# A nanobody against the strands of ribosomal protein uS17c

The binder covers a patch of β-strands and adjoining loops on uS17c, a small ribosomal subunit protein from flowering plants (Magnoliopsida). On this surface, exposed aliphatic side chains lie among arginines, lysines and a few acidic residues.

Target sequence: MKPVIGMVVSNKMQKSVVVAVDHLFHHKLYNRYVKRTSKFMAHDENNECNIGDRVRLDPSRPLSKRKHWVVAEILKKARIYVPPSAKSSESSTNA

Starting nanobody (VHH): QVQLQESGGGLVQPGGSLRLSCAASGTFDDNSLLGWYRQAPGKERELVASIYSYDDIDYAESVEGRFTISRDNVKNTLYLQMNSLKPEDTAMYYCRDMLYNSWGQGTQVTVSS

The two are predicted to dock like this:
């Protein structure tokens, strides 16, 4: 089983992410590429992935009922300009 | 697993152009993320351009508008067209196929008078 590249679309679960993986198929009749998207559940041991990150998934033994993938590397971080929780409770940890 | 070999580096004056090539020993996966990284002396290696599949292209801010990444599946080659080169672009440039974590050996680009 070979690795796949996809984009993280959910990180709501502990140690688990949902990754959308696009597959391009060459449609020889029309000489065009057809895109299909599958979603995979993957293991993220340290909860490092954020929505929008592009990751490589390696196949693994079943870790749970639906989790047969592991996040091997975060290849690109999301370009999220989130105003940092500007109402943030980082209100001076020095205090 | 493909082997990658970069070429096209060299010495060029500021404002000049170079085209880097990355020849693969086999076919690039249609669903791979291909990229060019660079590493200047004393700096960390950084991603400067990437192409996912055929049309999902991304550039570092420092090179946007000056560099163009492209791929040719017939020749199994990844290109980086570098225009309006600046001394800050001086670095070793590396090609990477991120699906298989394959790296080339690098090609030196030097921009100086």
């Amino acid at each position: 089983m070979k690795p796949v590249i996809g984009m993280v679309v959910s990180n709501k679960m502990q140690k688990s992410v949902v990754v959308a993986v696009d597959h391009l198929f060459h449609h020889k009749l029309y000489n065009r590429y057809v895109k299909r998207t599958s979603k995979f559940m993957a293991h993220d041991e340290n909860n490092e992935c954020n929505i929008g990150d592009r990751v490589r998934l390696d196949p693994s033994r079943p870790l749970s009922k639906r989790k047969h993938w592991v996040v091997a590397e975060i290849l690109k971080k999301a370009r999220i300009y989130v105003p940092p929780s500007a109402k943030s409770s980082e209100s001076s940890t020095n205090a | 697993q493909v082997q990658l070999q970069e070429s096209g580096g060299g010495l060029v004056q500021p404002g000049g152009s170079l085209r880097l090539s990355c020849a693969a020993s086999g076919t690039f996966d249609d669903n791979s993320l291909l990229g060019w990284y660079r590493q200047a002396p004393g700096k960390e290696r950084e991603l400067v351009a990437s192409i996912y599949s055929y049309d999902d292209i991304d550039y570092a801010e420092s090179v946007e508008g000056r560099f163009t990444i492209s791929r040719d599946n017939v020749k199994n080659t990844l290109y980086l067209q570098m225009n309006s080169l600046k001394p800050e672009d001086t670095a070793m440039y590396y090609c990477r196929d991120m699906l298989y974590n394959s790296w080339g050996q690098g090609t030196q680009v030097t921009v100086s008078s």

Numbering runs sequentially along each chain and follows no antibody scheme. At the outset, CDR1 reaches the target's Lys2, His23, Leu24 and Leu75. CDR2 packs around target Ile5 and pairs its aspartates with target Arg54, Lys76 and Arg79, while CDR3 meets target Pro3 to Ile5, Arg56, Glu73 and Leu75. All structures and binding outcomes here are computed, with no experiment behind them. Each step mutates the working design, meaning the best binder so far.

## Around the target's Arg56 and Glu73

Step 1. Arg96→Lys in CDR3 likely makes the nanobody a looser binder than the starting design. The arginine forms a salt bridge with target Glu73, despite lying near the like charge of target Arg56. Lysine holds no lasting contact, perhaps because its reach is shorter, and binder Met98 loses its backbone hydrogen bond to target Arg56. Arginine stays.

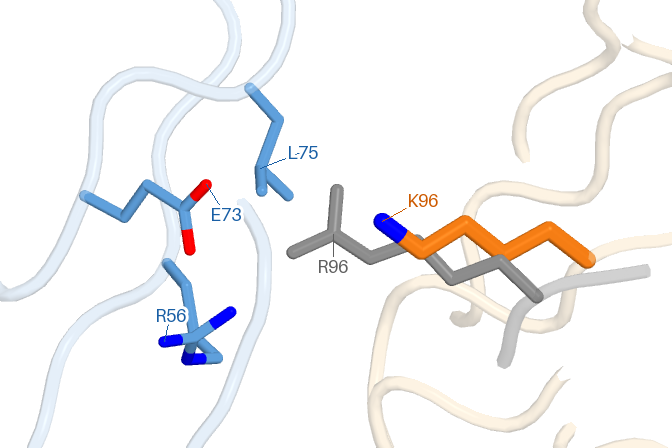
Arg96→Lys beside target Arg56, Glu73 and Leu75, with the old side chain gray, the new one orange and target residues blue. Throughout, dashed lines are the polar contacts of just the one model drawn; the text follows the consensus of the predictions, so the two can differ.

Step 2. Predicted affinity for the Ser32→Leu + Arg96→Lys variant goes down. In CDR1, serine only grazes target Ile5, and leucine finds no stable partner. The bridge to target Glu73 disappears again, and binder Asn31 lets go of target His23 and Leu24. Both mutations are dropped.

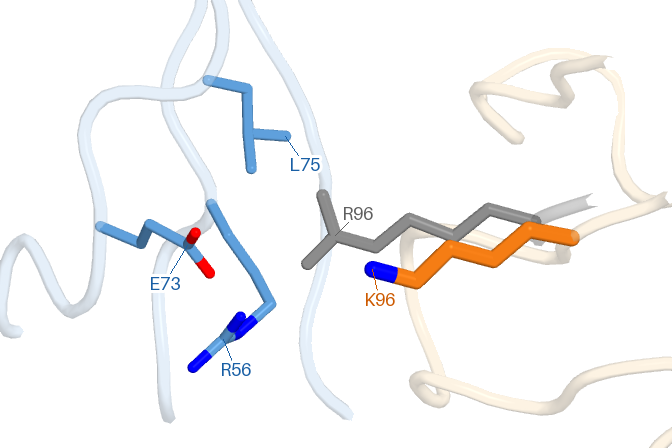
Arg96→Lys in the double mutant, with target Arg56, Glu73 and Leu75.

## CDR1 and CDR2 over the target's Ile5 and Arg54

Step 3. Tyr52→Leu + Tyr54→Arg modifies CDR2, and predicted affinity rises. Leu52 gives up the tyrosine's packing and hydrogen bond at target Ile5, and the new arginine loses the ring's contacts with target Leu24 and Tyr33. Elsewhere, binder Leu33 gains packing against target Arg54, and framework Glu64 pairs with target Arg79. The local losses do not explain the improvement, and neither mutation can be credited alone. Both enter the working design.

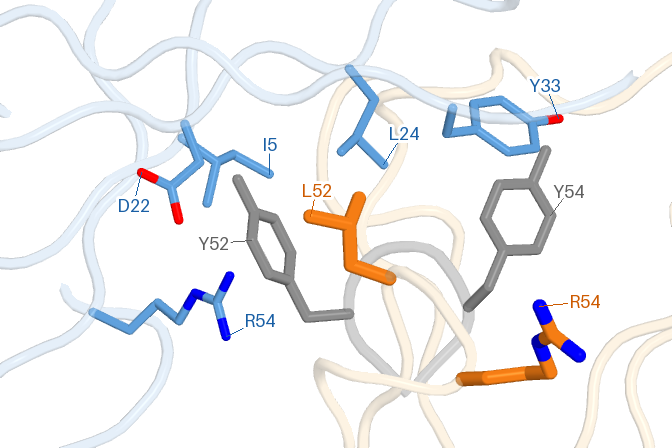
Tyr52→Leu + Tyr54→Arg among target Ile5, Asp22, Leu24, Tyr33 and Arg54.

Step 4. Asp29→Ser + Leu33→Tyr + Leu52→Tyr likely loosens binding relative to the working design. Both tyrosines rest on target Ile5 and Arg54, and the one at 33 also reaches target Leu75. However, Ser29 loses the salt bridge to target Lys2, and binder Tyr59 and Glu64 release target Arg79. These polar losses may outweigh the added packing, and the set is discarded.

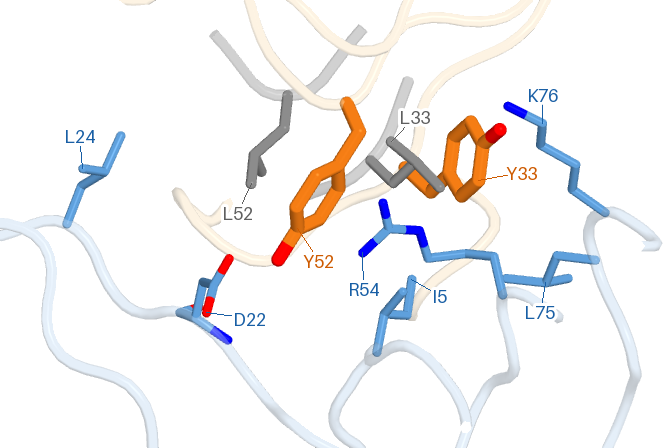
Leu33→Tyr + Leu52→Tyr with target Ile5, Asp22, Leu24, Arg54, Leu75 and Lys76.

Step 5. Computed affinity for Leu33→Glu + Leu52→Phe + Asp58→Tyr stays about the same. Glu33 forms salt bridges with target Arg54 and Lys76, while Phe52 takes over packing against target Ile5. Tyr58 still lies against target Lys76 but cannot pair with its charge. Gains and losses appear to cancel, and the working design is unchanged.

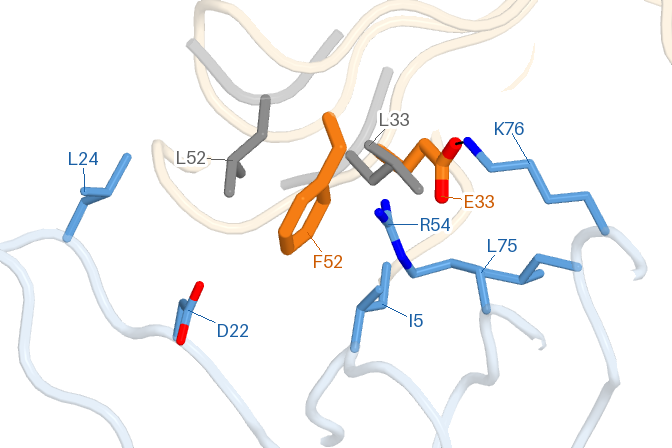
Leu33→Glu + Leu52→Phe with target Ile5, Asp22, Leu24, Arg54, Leu75 and Lys76.

Step 6. With Leu33→Tyr alone, modelled affinity holds roughly steady. The larger side chain keeps the contacts with target Ile5 and Arg54 and adds Leu75, without evident benefit, so leucine stays. The decline in step 4 therefore probably involves the other mutations there.

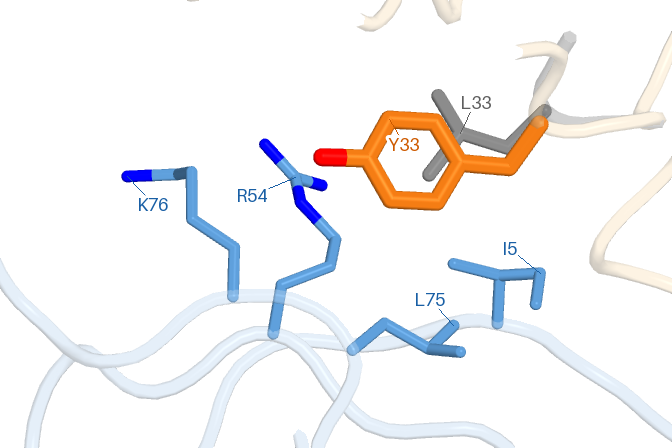
Leu33→Tyr facing target Ile5, Arg54, Leu75 and Lys76.

Step 7. Leu33→Tyr + Ser53→Leu + Tyr100→His likely makes a tighter binder. Binder Tyr33 again spans target Ile5, Arg54 and Leu75. Where serine has no lasting contact, Leu53 lies against target Asp22 and Leu24, while His100 in CDR3 loses a faint touch on target Lys2. Binder Leu52 and Arg54 also gain packing, although Asp29 loses its salt bridge. Better nonpolar coverage by CDR2 is a plausible cause, but it is not isolated. All three mutations are carried forward.

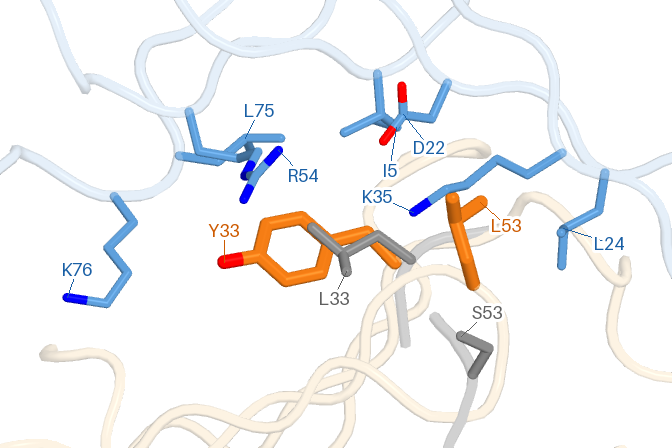
Leu33→Tyr + Ser53→Leu with target Ile5, Asp22, Leu24, Lys35, Arg54, Leu75 and Lys76.

Step 8. Predicted affinity for Leu52→Ser + Asp58→Ser drops sharply. Ser52 loses the leucine's packing against target Ile5 and Arg54. Ser58 still touches target Lys76 but lacks the charge for a salt bridge. Removing nonpolar contact and a charge pair together probably accounts for the large cost, and the pair is rejected.

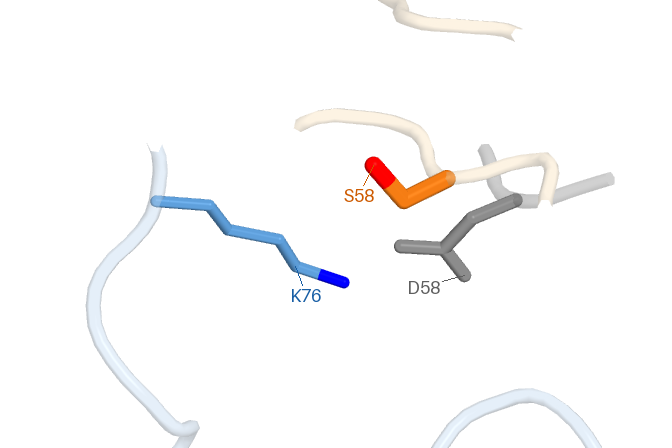
Asp58→Ser next to target Lys76.

Step 9. Tyr33→Ser + Leu99→Val shortens side chains in CDR1 and CDR3, and expected affinity falls steeply. Ser33 only brushes target Ile5, giving up Arg54 and Leu75. Val99 keeps target Pro3 and Ile5 but no longer reaches Val4. The smaller residues presumably leave this surface poorly covered, and neither is kept.

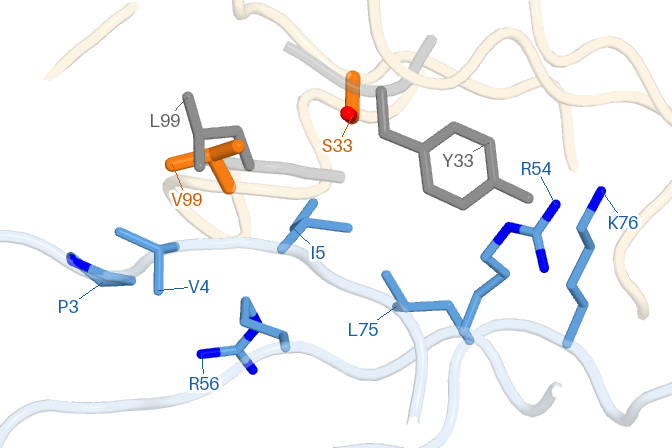
Tyr33→Ser + Leu99→Val with target Pro3, Val4, Ile5, Arg54, Arg56, Leu75 and Lys76.

Step 10. Leu52→Ala likely yields a looser binder. Alanine loses the packing against target Ile5 and Arg54. That arginine gains a hydrogen bond from binder Tyr33 and a salt bridge with binder Asp58, apparently too little compensation. This single mutation suggests that bulk at position 52 matters, and leucine remains.

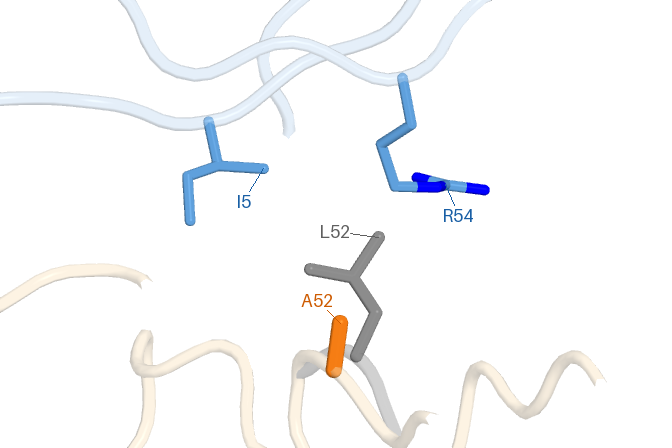
Leu52→Ala beside target Ile5 and Arg54.

Step 11. Predicted affinity for Tyr33→Arg + Asp56→Asn is about unchanged. The binder, however, adopts a different pose. Arg33 trades packing against target Ile5, Arg54 and Leu75 for a salt bridge with target Glu48. Asn56 loses the aspartate's bridge to target Arg54 and just skims Leu75. The result says little about what the earlier pose tolerates, and the working design stands.

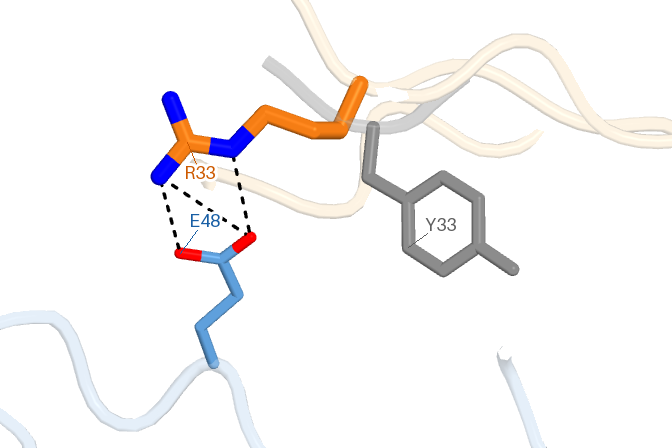
Tyr33→Arg and target Glu48, with the old binder overlaid on the new pose.

## CDR3 and CDR2 along the target's strands

Step 12. Asn101→Phe alters CDR3, and computed affinity falls a long way. Both side chains lie against target Arg56, and binder Asp58 even gains a salt bridge with target Arg79, so the contacts do not explain the loss. Asparagine is retained.

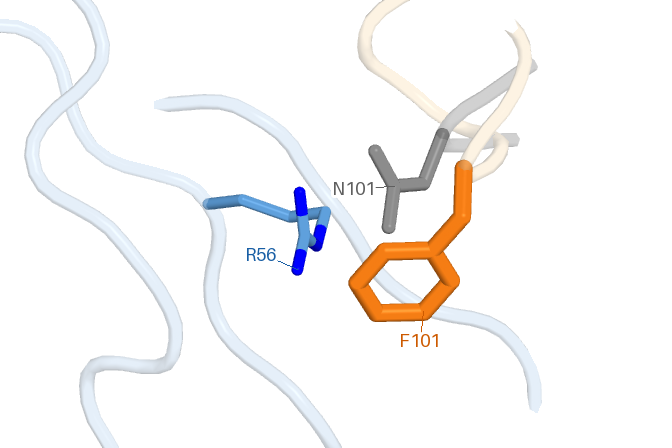
Asn101→Phe against target Arg56.

Step 13. Leu53→Lys + Leu99→Phe + Asn101→Gly likely makes a much looser binder. In the working design, Leu53 covers target Asp22 and Leu24, Leu99 covers target Pro3 to Ile5, and Asn101 meets target Arg56. The variant cannot be placed reliably on the target, so its contacts are unknown and no single mutation can be blamed. It is set aside.

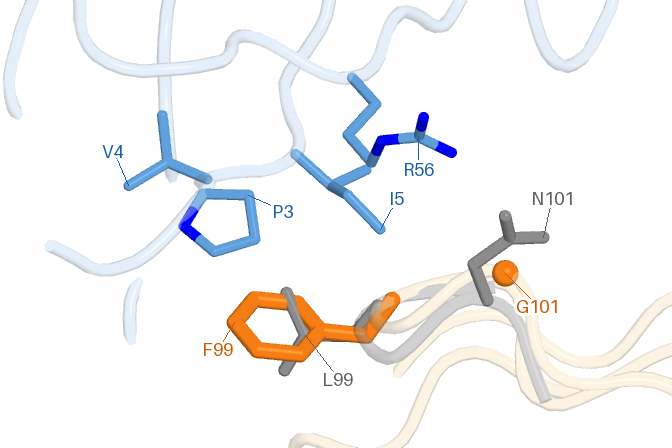
Leu99→Phe + Asn101→Gly with target Pro3, Val4, Ile5 and Arg56.

Step 14. Predicted affinity for Leu52→Tyr goes up. Tyrosine preserves the packing against target Ile5 and Arg54 and extends it to Asp22. It also hydrogen-bonds to the backbones of target Ile5 and Asp22 and to the Asp22 side chain. In CDR1, binder Asp30 now bonds to the backbone of target Leu24, and binder Asn31 switches to that of target Ile5.

A ring tipped with a hydroxyl seems to suit this site, where nonpolar surface borders exposed backbone. The same mutation belongs to the unfavorable set in step 4, so a group's result need not apply to each member. Tyr52 joins the working design.

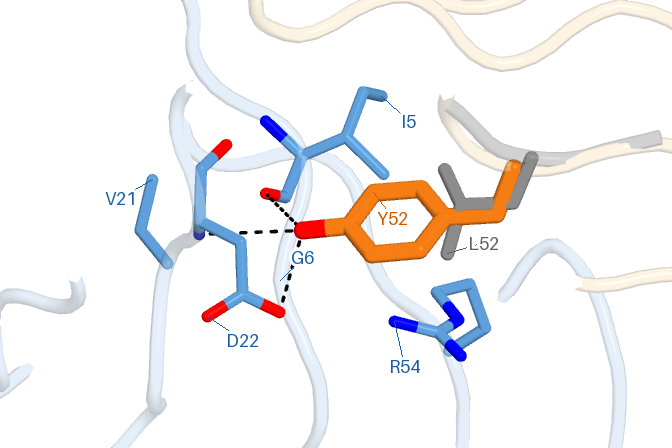
Leu52→Tyr among target Ile5, Gly6, Val21, Asp22 and Arg54.

Step 15. The binder takes on Arg54→Tyr + Asp56→Ser + Met98→Tyr, and its modelled affinity falls sharply. Tyr54 keeps target Leu24 but loses the packing and hydrogen bond with target Tyr33. Ser56 forfeits the salt bridge to target Arg54. Tyr98 stays on target Leu75 without the backbone hydrogen bond to target Arg56, and binder Asp58 loses its bridge to target Lys76. The polar losses may share the blame, and the set is dropped.

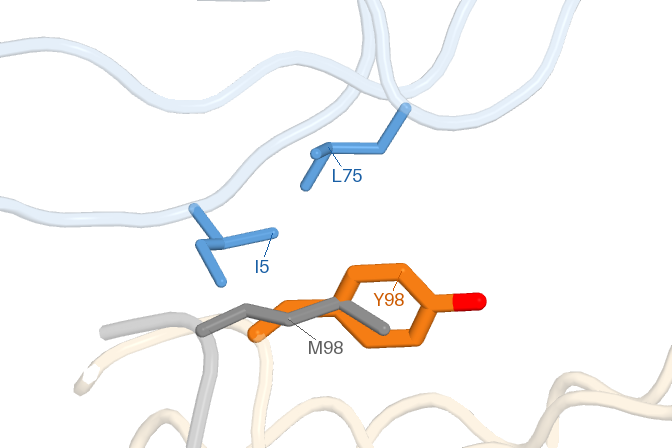
Met98→Tyr near target Ile5 and Leu75.

Step 16. Tyr33→Phe + Leu99→Tyr + Asn101→Leu likely weakens binding greatly. Phe33 and Tyr99 keep their predecessors' packing partners, including target Ile5, whereas Leu101 scarcely reaches target Arg56. Binder Asp30 and Asn31 also lose the contacts gained in step 14 and form others. The cause cannot be assigned from this variant alone, and none of it is kept.

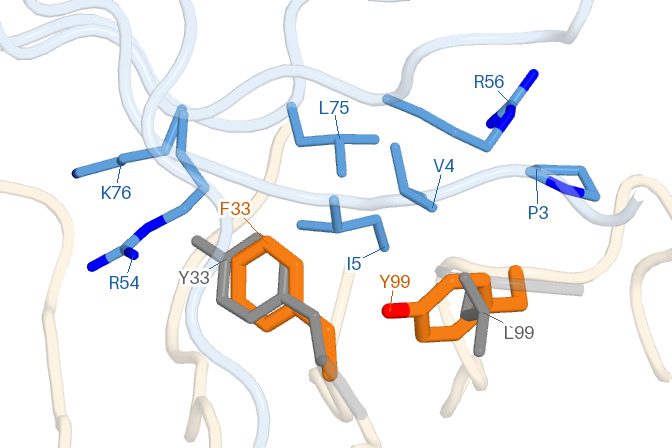
Tyr33→Phe + Leu99→Tyr with target Pro3, Val4, Ile5, Arg54, Arg56, Leu75 and Lys76.

Step 17. Expected affinity for Asn101→Leu alone goes far down, so this mutation could account for step 16. Leucine still rests against target Arg56, but binder Asp30 and Asn31 again change their contacts. With phenylalanine also costly here, the position seems to prefer a small polar side chain beside the target's arginine. Asn101 stays.

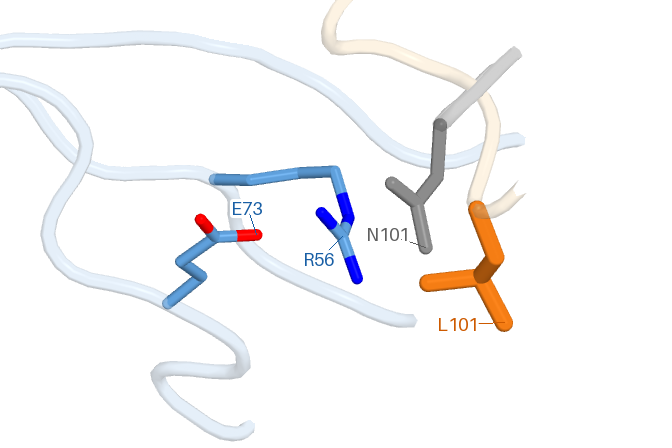
Asn101→Leu beside target Arg56 and Glu73.

## CDR1 beside the target's His23 and Leu24

Step 18. Asp30→Glu lengthens a CDR1 side chain, and predicted affinity falls steeply. Aspartate sits against target His23 and makes a backbone-to-backbone hydrogen bond with target Leu24. Glutamate loses both and contacts target Tyr33 instead, while binder Asn31 exchanges its bonds to the backbones of target Ile5 and Asp22 for one to Leu24. Charge is conserved, so the extra methylene probably disturbs the loop's fit. Aspartate is kept.

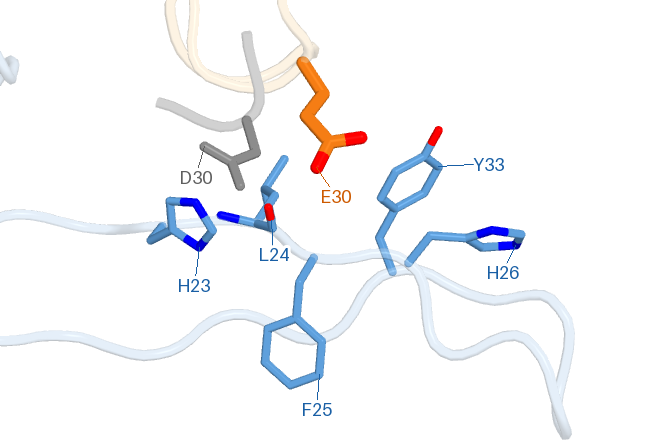
Asp30→Glu with target His23, Leu24, Phe25, His26 and Tyr33.

## The interface as a whole

The best design is the one from step 14, predicted to bind far better than the start. It carries Leu33→Tyr + Ser53→Leu + Tyr54→Arg + Tyr100→His, with position 52 back at its original tyrosine.

Final sequence: QVQLQESGGGLVQPGGSLRLSCAASGTFDDNSYLGWYRQAPGKERELVASIYLRDDIDYAESVEGRFTISRDNVKNTLYLQMNSLKPEDTAMYYCRDMLHNSWGQGTQVTVSS

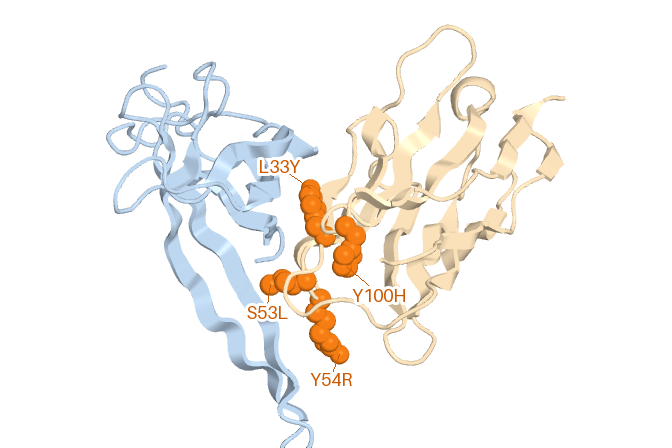
The final complex, with the target pale blue, the binder pale orange and side chains that differ from the start as orange spheres.

The predictions favor substantial side chains around target Ile5: binder Tyr33, Tyr52 and Leu99. Position 52 gives the clearest evidence, since alanine fares worse than leucine, and tyrosine, which adds hydrogen bonds, fares better. Binder Leu53 and Arg54 extend the coverage to target Leu24, although each arrives with other mutations and its own share is uncertain.

Around this center, the models favor complementary charges. Binder Asp56, Asp58 and Glu64 face target Arg54, Lys76 and Arg79, and binder Arg96 pairs with target Glu73. They also favor short polar residues at binder positions 30 and 101. The changes predicted to be worth avoiding are shrinking the central packing residues, placing a large hydrophobic group at 101, and assuming that a swap is harmless because it conserves charge, as with Arg96→Lys and Asp30→Glu.